# Designing a minibinder against ribosomal protein uS8

The binder covered a surface of uS8 with two kinds of terrain: a largely polar helical face, and a neighboring set of strands where hydrophobic side chains lay among lysines and serines. The target was the small ribosomal subunit protein uS8 from Candidatus Yanofskybacteria, and the binder was a helical miniprotein of 73 residues. No experimental measurements were used, so every structure and binding effect described here is a computational prediction.

Target sequence: MSPIADMLTQLRNAQARGHAEAVLSFSKMKLDVAQILRDKNFIGGVEKRKKKIKKSEFDVLALTLKYENGAGVISGVKMISKPSRRMYSGKQKLRQVQSGYGISVISTSKGIMTGDDAKKAGVGGEVIFEIW

Starting binder sequence: DYSPEELILLIDIYIEAKEGGDEAKRKEARELARENFPEEVIEKMFRYIRRRLRGEYSDELEEILELIEELNQ

Co-folded model of the target and the binder:
């Protein structure tokens, strides 16, 4: 089971309902992914907050959803269920997402980054998901 | 009325706590959900949680949200 798959499901559900925000339980990994999504304009913002439910308080991650022409900017997401092949000194071809309309997000020894950034850094890793 | 955002958050907390072995937080999330939502919602919530824990894709979250909207009317 993947916390990132859950995050993306929650994000798409919130977008489909036209909500201003998606609020998730906080983790560093979710924050790192959310920052990539913000930097690539799939969401409008990322904020760590505290949320009270009765006497309990929880760390949460609030993602501002982004809409253009009345439609959410996230068109699709594909979870990648198996590890990708390792990159050769930055020469291994990264798969182009949706004919260039999207990005891949991968987990590397240097952190979570886009496939393009991993290629530039000469690192390989496990492809987590593709988004467009 | 009932907050779908709180339910979604409690589901997320429950799953994360169960996978991380934090039984106190898991039980806290369960009890908060039971205190704030009717049993019909709780039954659907745990069906969805069980499928997520098995790694299965499920549309049940959207069904739960629609149920909450109906209950708030």
């Amino acid at each position: 089971m993947s916390p990132i798959a859950d995050m993306l499901t929650q994000l798409r559900n919130a977008q489909a309902r036209g909500h201003a925000e998606a609020v998730l339980s906080f983790s560093k990994m979710k924050l790192d992914v959310a920052q990539i999504l913000r930097d690539k304009n799939f969401i409008g913002g990322v904020e760590k907050r505290k949320k009270k439910i009765k006497k309990s308080e929880f760390d949460v991650l609030a993602l501002t959803l982004k809409y253009e022409n009345g439609a959410g900017v996230i068109s699709g997401v594909k979870m990648i269920s198996k590890p990708s092949r390792r990159m050769y000194s930055g020469k291994q071809k990264l798969r182009q997402v949706q004919s260039g309309y999207g990005i891949s997000v991968i987990s590397t020894s240097k952190g979570i980054m886009t496939g393009d950034d991993a290629k530039k850094a000469g690192v390989g890793g496990e492809v987590i998901f593709e988004i467009w | 009325d009932y907050s779908p955002e709180e339910l979604i958050l409690l589901i997320d907390i429950y799953i994360e706590a169960k996978e991380g072995g934090d039984e106190a937080k898991r039980k806290e999330a369960r009890e908060l959900a039971r205190e704030n939502f009717p049993e019909e919602v709780i039954e659907k919530m745990f069906r969805y949680i069980r499928r997520r824990l098995r790694g299965e894709y499920s549309d049940e979250l959207e069904e739960i949200l629609e149920l909450i909207e109906e209950l708030n009317q």

In the starting model, the binder's first helix lay across the target's strands, meeting target S25, K51, I53, F58 and V60 and reaching K30 on a nearby helix. The second helix also touched target I53 and F58, while the third and fourth reached target D6 and R17, respectively. Each design was compared with its parent, the best design up to that point. All mutations were in the binder.

## Design 1: Y2→F, E6→D, L65→I and E69→Y

Together, Y2→F, E6→D, L65→I and E69→Y ranked higher than the starting binder. In the first helix, the shorter D6 kept the glutamate's contact with target I53 and added a salt bridge to target K51. In the fourth helix, I65 lay against target N13, whereas the leucine had touched R17. Y69 gave up a salt bridge to target R17 and instead rested against R17 and H19, both of which offer flat surfaces to an aromatic ring. Loop position 2 had no lasting contact with either side chain.

The pose also shifted. Binder E5 gained packing and a backbone hydrogen bond with target V23, and binder L9 traded target K51 for F58. Binder D12 lost its hydrogen bond to the backbone of target S25, and binder R52 stopped packing against target D6. No single mutation could be credited, and all four were carried forward in the new parent.

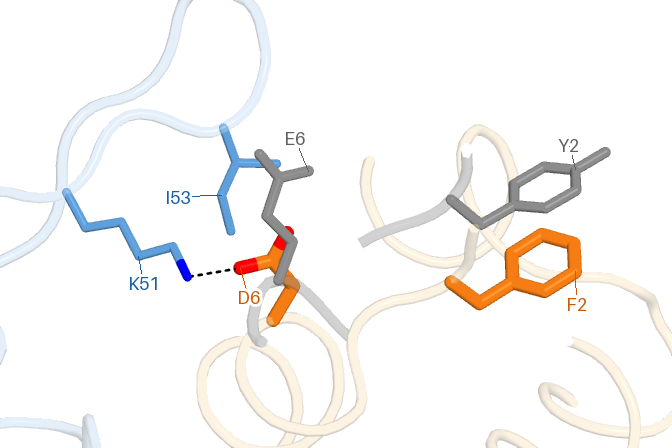
Binder mutations E6→D and Y2→F with target K51 and I53, showing old side chains in gray, new ones in orange and target residues in blue. Dashes in these pictures mark polar contacts in a single prediction; the discussion ignores those that don't recur across predictions.

## Design 2: L9→Y, L10→M, I65→L and Y69→I

The combination of L9→Y, L10→M, I65→L and Y69→I was predicted to bind far worse. No reliable pose emerged, so the new contacts could not be read. In the parent, L9 had sat against target S25, F58 and V60, and L10 against I53 and F58, while I65 and Y69 covered target N13, R17 and H19. A bulky tyrosine may have crowded the strand surface, but both ends of the interface changed at once and the cause remained open. The parent was kept.

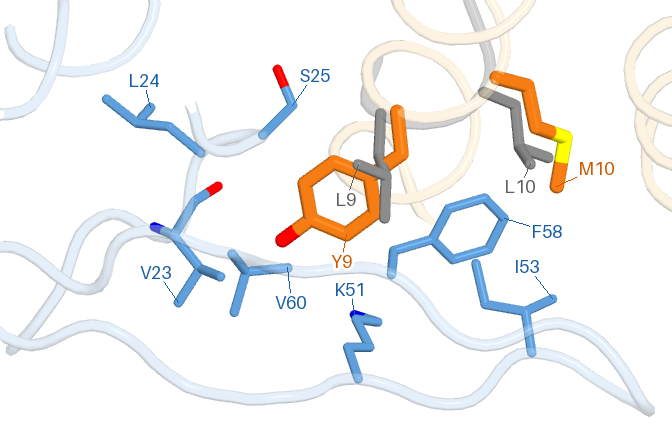
Binder mutations L9→Y and L10→M with target V23, L24, S25, K51, I53, F58 and V60.

## Design 3: L61→A

L61→A was computed to be strongly unfavorable. This fourth-helix leucine had rested on target D6 and T9, and alanine made no persistent contact. The binder shifted, picking up contacts with target L24, Q10 and D6, but separating binder E5 from target V23 and binder L9 from target F58. The leucine's bulk probably helped seat the binder on the helical face, and it was retained.

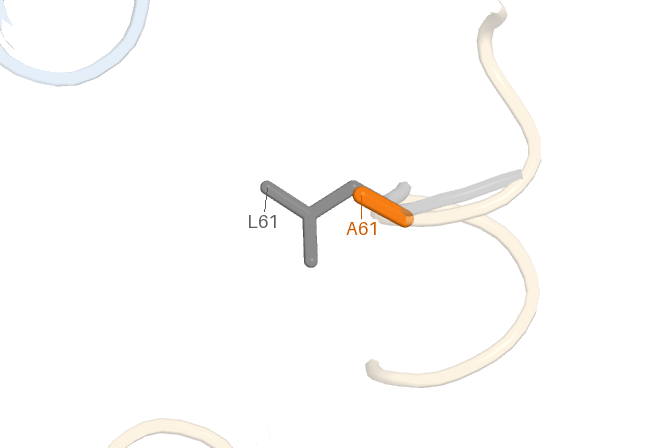
The L61→A site, with the old binder laid onto the new pose and no target residue near enough to be drawn.

## Design 4: Y48→L

Y48→L was predicted to strengthen binding. The tyrosine, in the third helix, had formed a hydrogen bond with target D6, whereas leucine had no regular contact with the target. The contacts did not explain the gain. Leucine favors helices and may have suited the binder's own fold, but that was only an inference. This design became the parent.

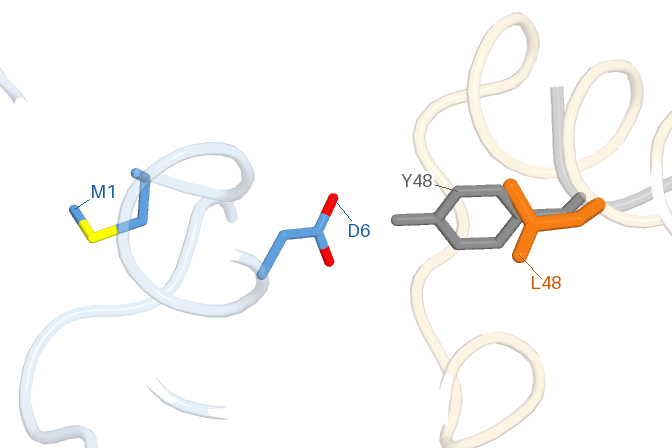
Binder mutation Y48→L with target M1 and D6.

## Design 5: L32→P and Y57→E

With L32→P and Y57→E, the design was far inferior by the score. L32, in the second helix, had covered target I53, K54 and F58, while proline only grazed I53 and S56. In a binder loop, Y57 had packed against and hydrogen-bonded to target S2, and the glutamate formed a salt bridge with target K82 instead. Binder E5 also lost target V23, and binder L9 lost F58.

Proline lacks the backbone NH needed for helical hydrogen bonding, so it may have distorted the helix as well as removing hydrophobic cover. Its effect could not be separated from that of Y57→E, and neither was kept.

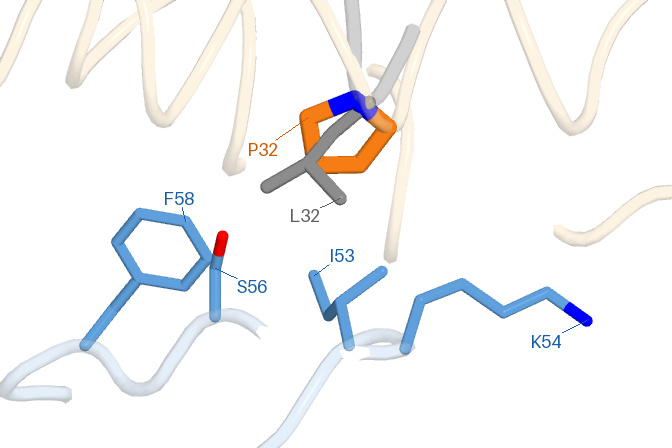
Binder mutation L32→P with target I53, K54, S56 and F58.

## Design 6: D12→E

D12→E ranked lower than the parent. Both acids, placed in the first helix, packed against and hydrogen-bonded to target S25, formed a salt bridge with K30, and sat near the like charge of target D6. Elsewhere, binder E5 lost its hydrogen bond to the backbone of target V23. The longer, more flexible glutamate may have reached the same partners less comfortably, although the contacts alone offered little explanation. Aspartate stayed.

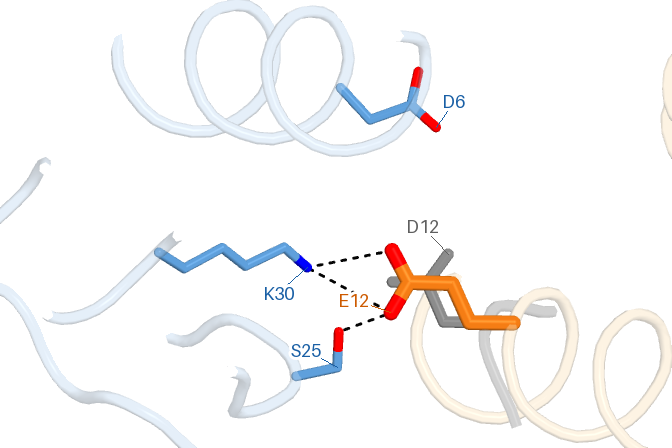
Binder mutation D12→E with target D6, S25 and K30.

## Design 7: I8→L and I13→T

I8→L with I13→T left the ranking about the same. Both positions lay in the first helix and kept their partners, target Q10 for position 8 and target F58 for position 13. Threonine is branched like isoleucine and still offers a methyl group to an aromatic ring. Binder Y57 gained a contact with target A5, while binder L32 lost one with target I53. The parent was unchanged.

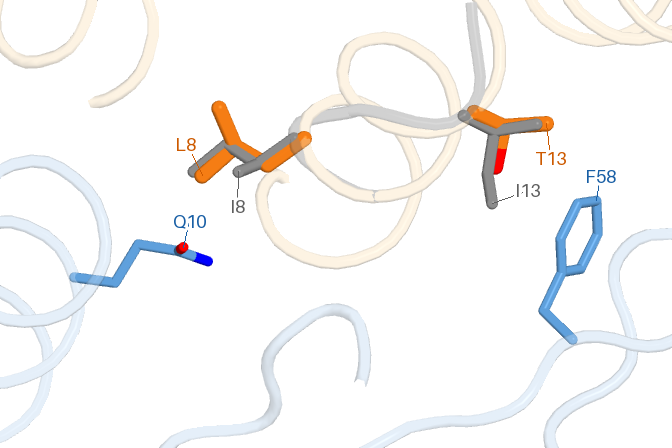
Binder mutations I8→L and I13→T with target Q10 and F58.

## Design 8: N36→K

N36→K was computed to be roughly neutral. The asparagine, in the second helix, had only brushed target I53 and K54. Lysine packed against I53, presumably through the hydrocarbon part of its side chain. The closer contact brought no evident benefit, and the mutation was not adopted.

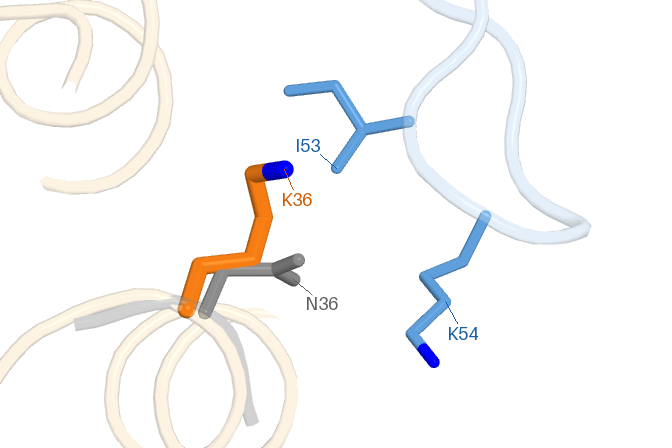
Binder mutation N36→K with target I53 and K54.

## Design 9: D12→E and E62→V

Pairing D12→E with E62→V was predicted to weaken binding greatly. E12 again preserved the aspartate's contacts with target S25 and K30. In the fourth helix, E62 had hydrogen-bonded to target N13, which a valine side chain cannot do, and V62 only skimmed target T9. Binder E5 lost both its packing and its hydrogen bond with target V23.

D12→E alone had cost less in the same parent, which pointed to an added penalty from E62→V. The missing hydrogen bond and valine's poorer fit to a helix were both plausible reasons. Neither mutation went forward.

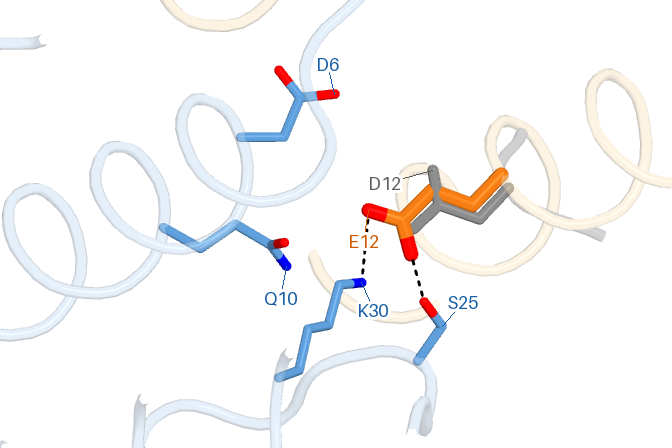
Binder mutation D12→E with target D6, Q10, S25 and K30.

## Design 10: D12→Y and E35→R

The design carrying D12→Y and E35→R was inferior by the score. Tyrosine lay against target D6 and Q10, giving up the aspartate's hydrogen bond to S25 and salt bridge to K30. In the second helix, E35 had made marginal contact with target K54, and arginine held none.

The pose moved: binder E5 left target V23 for H19, I8 lost target Q10, L9 gained target L24, and E16 hydrogen-bonded to target S25. Losing the compact acid at position 12 was a likely contributor, though a positive charge near target K54 could also have mattered. The parent stood.

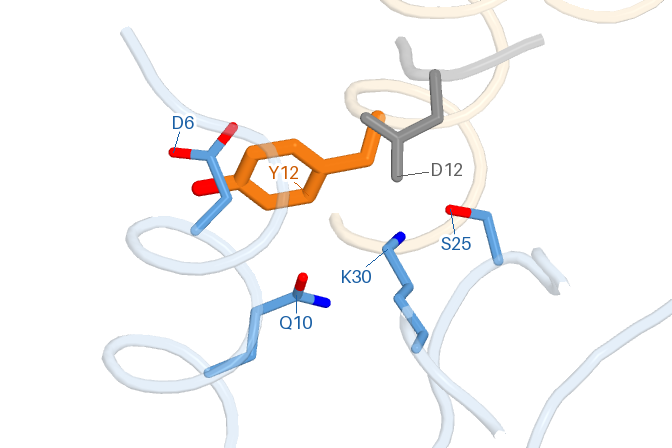
Binder mutation D12→Y with target D6, Q10, S25 and K30.

## Design 11: L9→I and I13→T

L9→I together with I13→T was predicted to bind better. I9 kept the leucine's contacts with target S25, F58 and V60 and added I53, while T13 stayed against F58. Binder E5 lost its hydrogen bond to the backbone of target V23, so that bond was not required for a higher rank.

Isoleucine branches closer to the backbone than leucine and may have fitted this hydrophobic patch more snugly. I13→T had also appeared in the neutral design 7, making L9→I the likelier source of the gain, but neither was tested alone. Both were carried into the new parent.

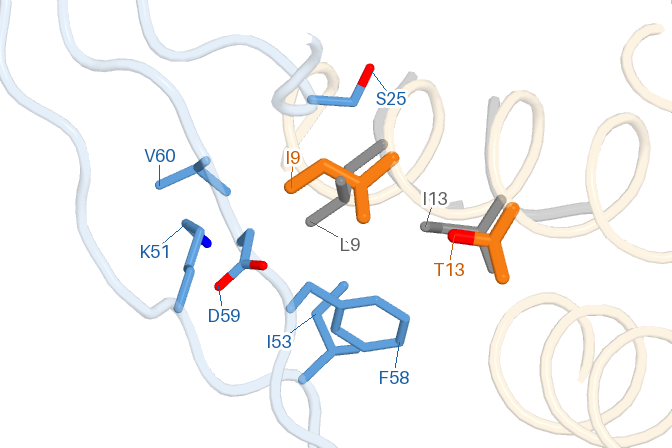
Binder mutations L9→I and I13→T with target S25, K51, I53, F58, D59 and V60.

## Design 12: F37→L and E40→R

F37→L and E40→R were computed to be unfavorable as a pair. Neither loop position 37 nor third-helix position 40 held a contact with the target before or after. Binder L10 nevertheless lost target I53, and E62 lost its hydrogen bond to target N13. In exchange, binder F2 reached target I53, E5 regained the V23 backbone, and N36 hydrogen-bonded to target K54. The effect was presumably indirect, perhaps through the arrangement of the binder's helices, and both mutations were dropped.

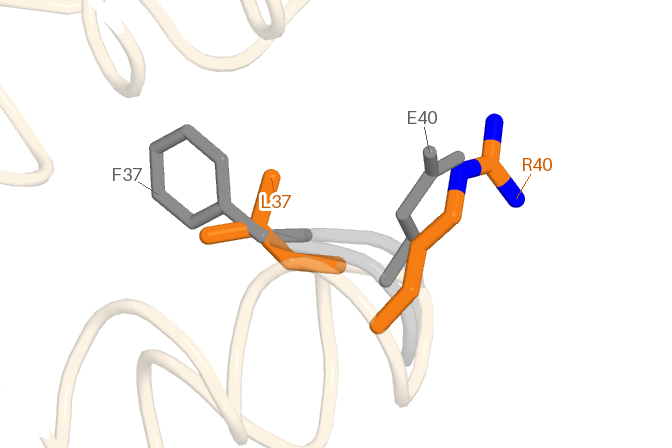
The sites of binder mutations F37→L and E40→R, with no target residue close enough to appear.

## Design 13: D12→T and L61→M

D12→T combined with L61→M ranked far lower. Threonine kept a hydrogen bond to target S25 and removed the like-charge pairing with target D6, but it lost the salt bridge to K30. Methionine did not maintain the leucine's packing on target D6. Binder I9 also lost target S25 and E62 lost N13, although E5 gained a salt bridge to target K51. Both positions had been sensitive to single mutations, so either could have contributed. D12 and L61 remained.

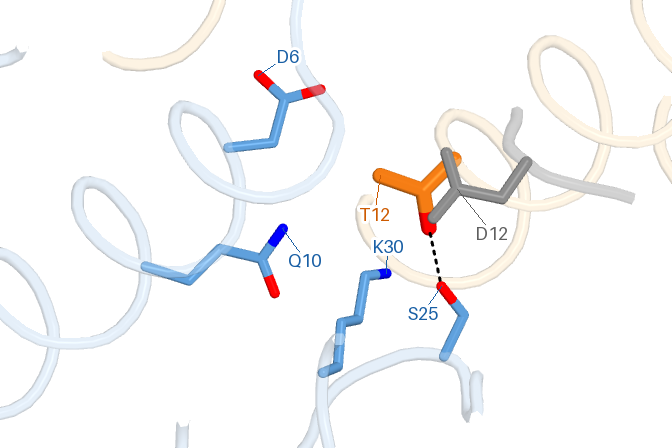
Binder mutation D12→T with target D6, Q10, S25 and K30.

## Design 14: D1→G

D1→G made essentially no difference to predicted binding. Neither residue engaged the target from the binder's N-terminal loop, so the charge there appeared dispensable. The parent was retained.

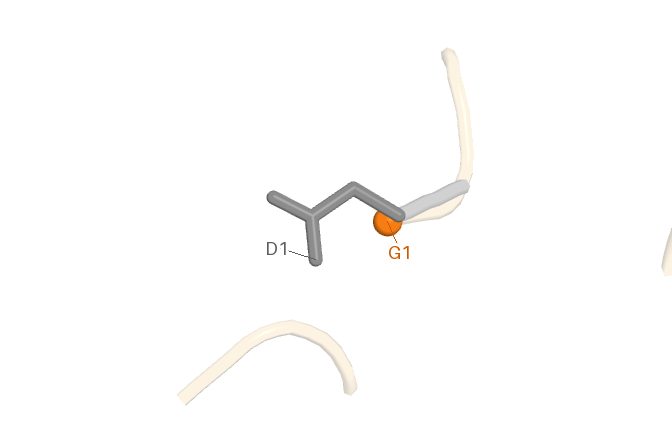
The site of binder mutation D1→G, with no target residue within drawing distance.

## Design 15: R51→K

R51→K was about level with the parent by the score. This third-helix position kept its positive charge and had no stable contact with the target in either form, consistent with the neutral result. The mutation was not carried forward.

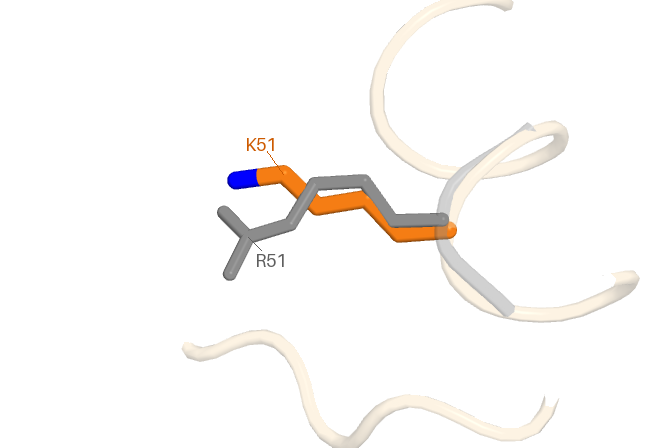
The site of binder mutation R51→K, with no target residue near enough to be shown.

## Design 16: I65→L

I65→L was predicted to weaken binding. In this parent, isoleucine only lightly touched target T9 and N13, and leucine did the same, so the contacts did not account for the loss. Side-chain shape may have influenced how the fourth helix sat. Isoleucine was kept.

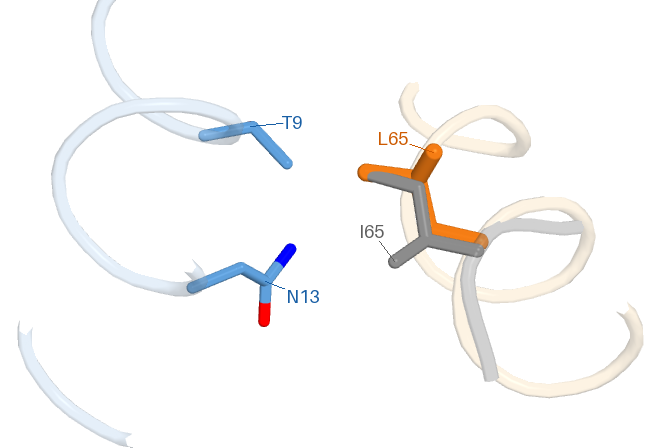
Binder mutation I65→L with target T9 and N13.

## The resulting binder

Design 11 was the best overall. It ranked far higher than the starting binder and had a confidently predicted interface. It carried Y2→F, E6→D, L9→I, I13→T, Y48→L, L65→I and E69→Y.

Final binder sequence: DFSPEDLIILIDTYIEAKEGGDEAKRKEARELARENFPEEVIEKMFRLIRRRLRGEYSDELEEIIELIYELNQ

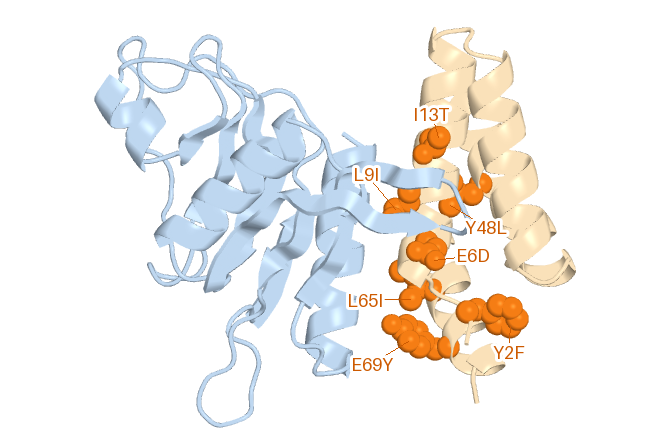
The whole final complex, with the target in pale blue, the binder in pale orange and side chains that differ from the start as orange spheres.

## What the predictions favored on this target

On the strands, the predictions favored aliphatic side chains over target I53, F58 and V60. Binder I9 spanned this patch, with L10 and L32 alongside, and the smaller T13 sufficed against F58. Acids bordered it: binder D6 paired with target K51, E28 hydrogen-bonded to target S56, and D12 joined target S25 and K30. Aspartate was preferred to glutamate at position 12, and every design that replaced it ranked lower, despite the nearby negative charge of target D6.

On the helical face, the favored arrangement had leucine at binder position 61 against target D6, glutamate at 62 hydrogen-bonded to target N13, and isoleucine rather than leucine at 65. Binder R52 formed a salt bridge with target D6, and Y69 covered target R17 and H19, although neither was tested alone. Leucine was preferred at position 48 even at the cost of a hydrogen bond, while the mutations tried at binder positions 1, 36 and 51 were neutral.

The predictions argued against shrinking L61 or replacing D12 or E62. Tyrosine at position 9, proline in the second helix and the paired mutations at 37 and 40 also merited caution, though each was seen only in combination. An added hydrogen bond or salt bridge was not enough to ensure better predicted binding, and the higher-ranked designs all preserved hydrophobic cover on the strands with a short acid beside target S25 and K30.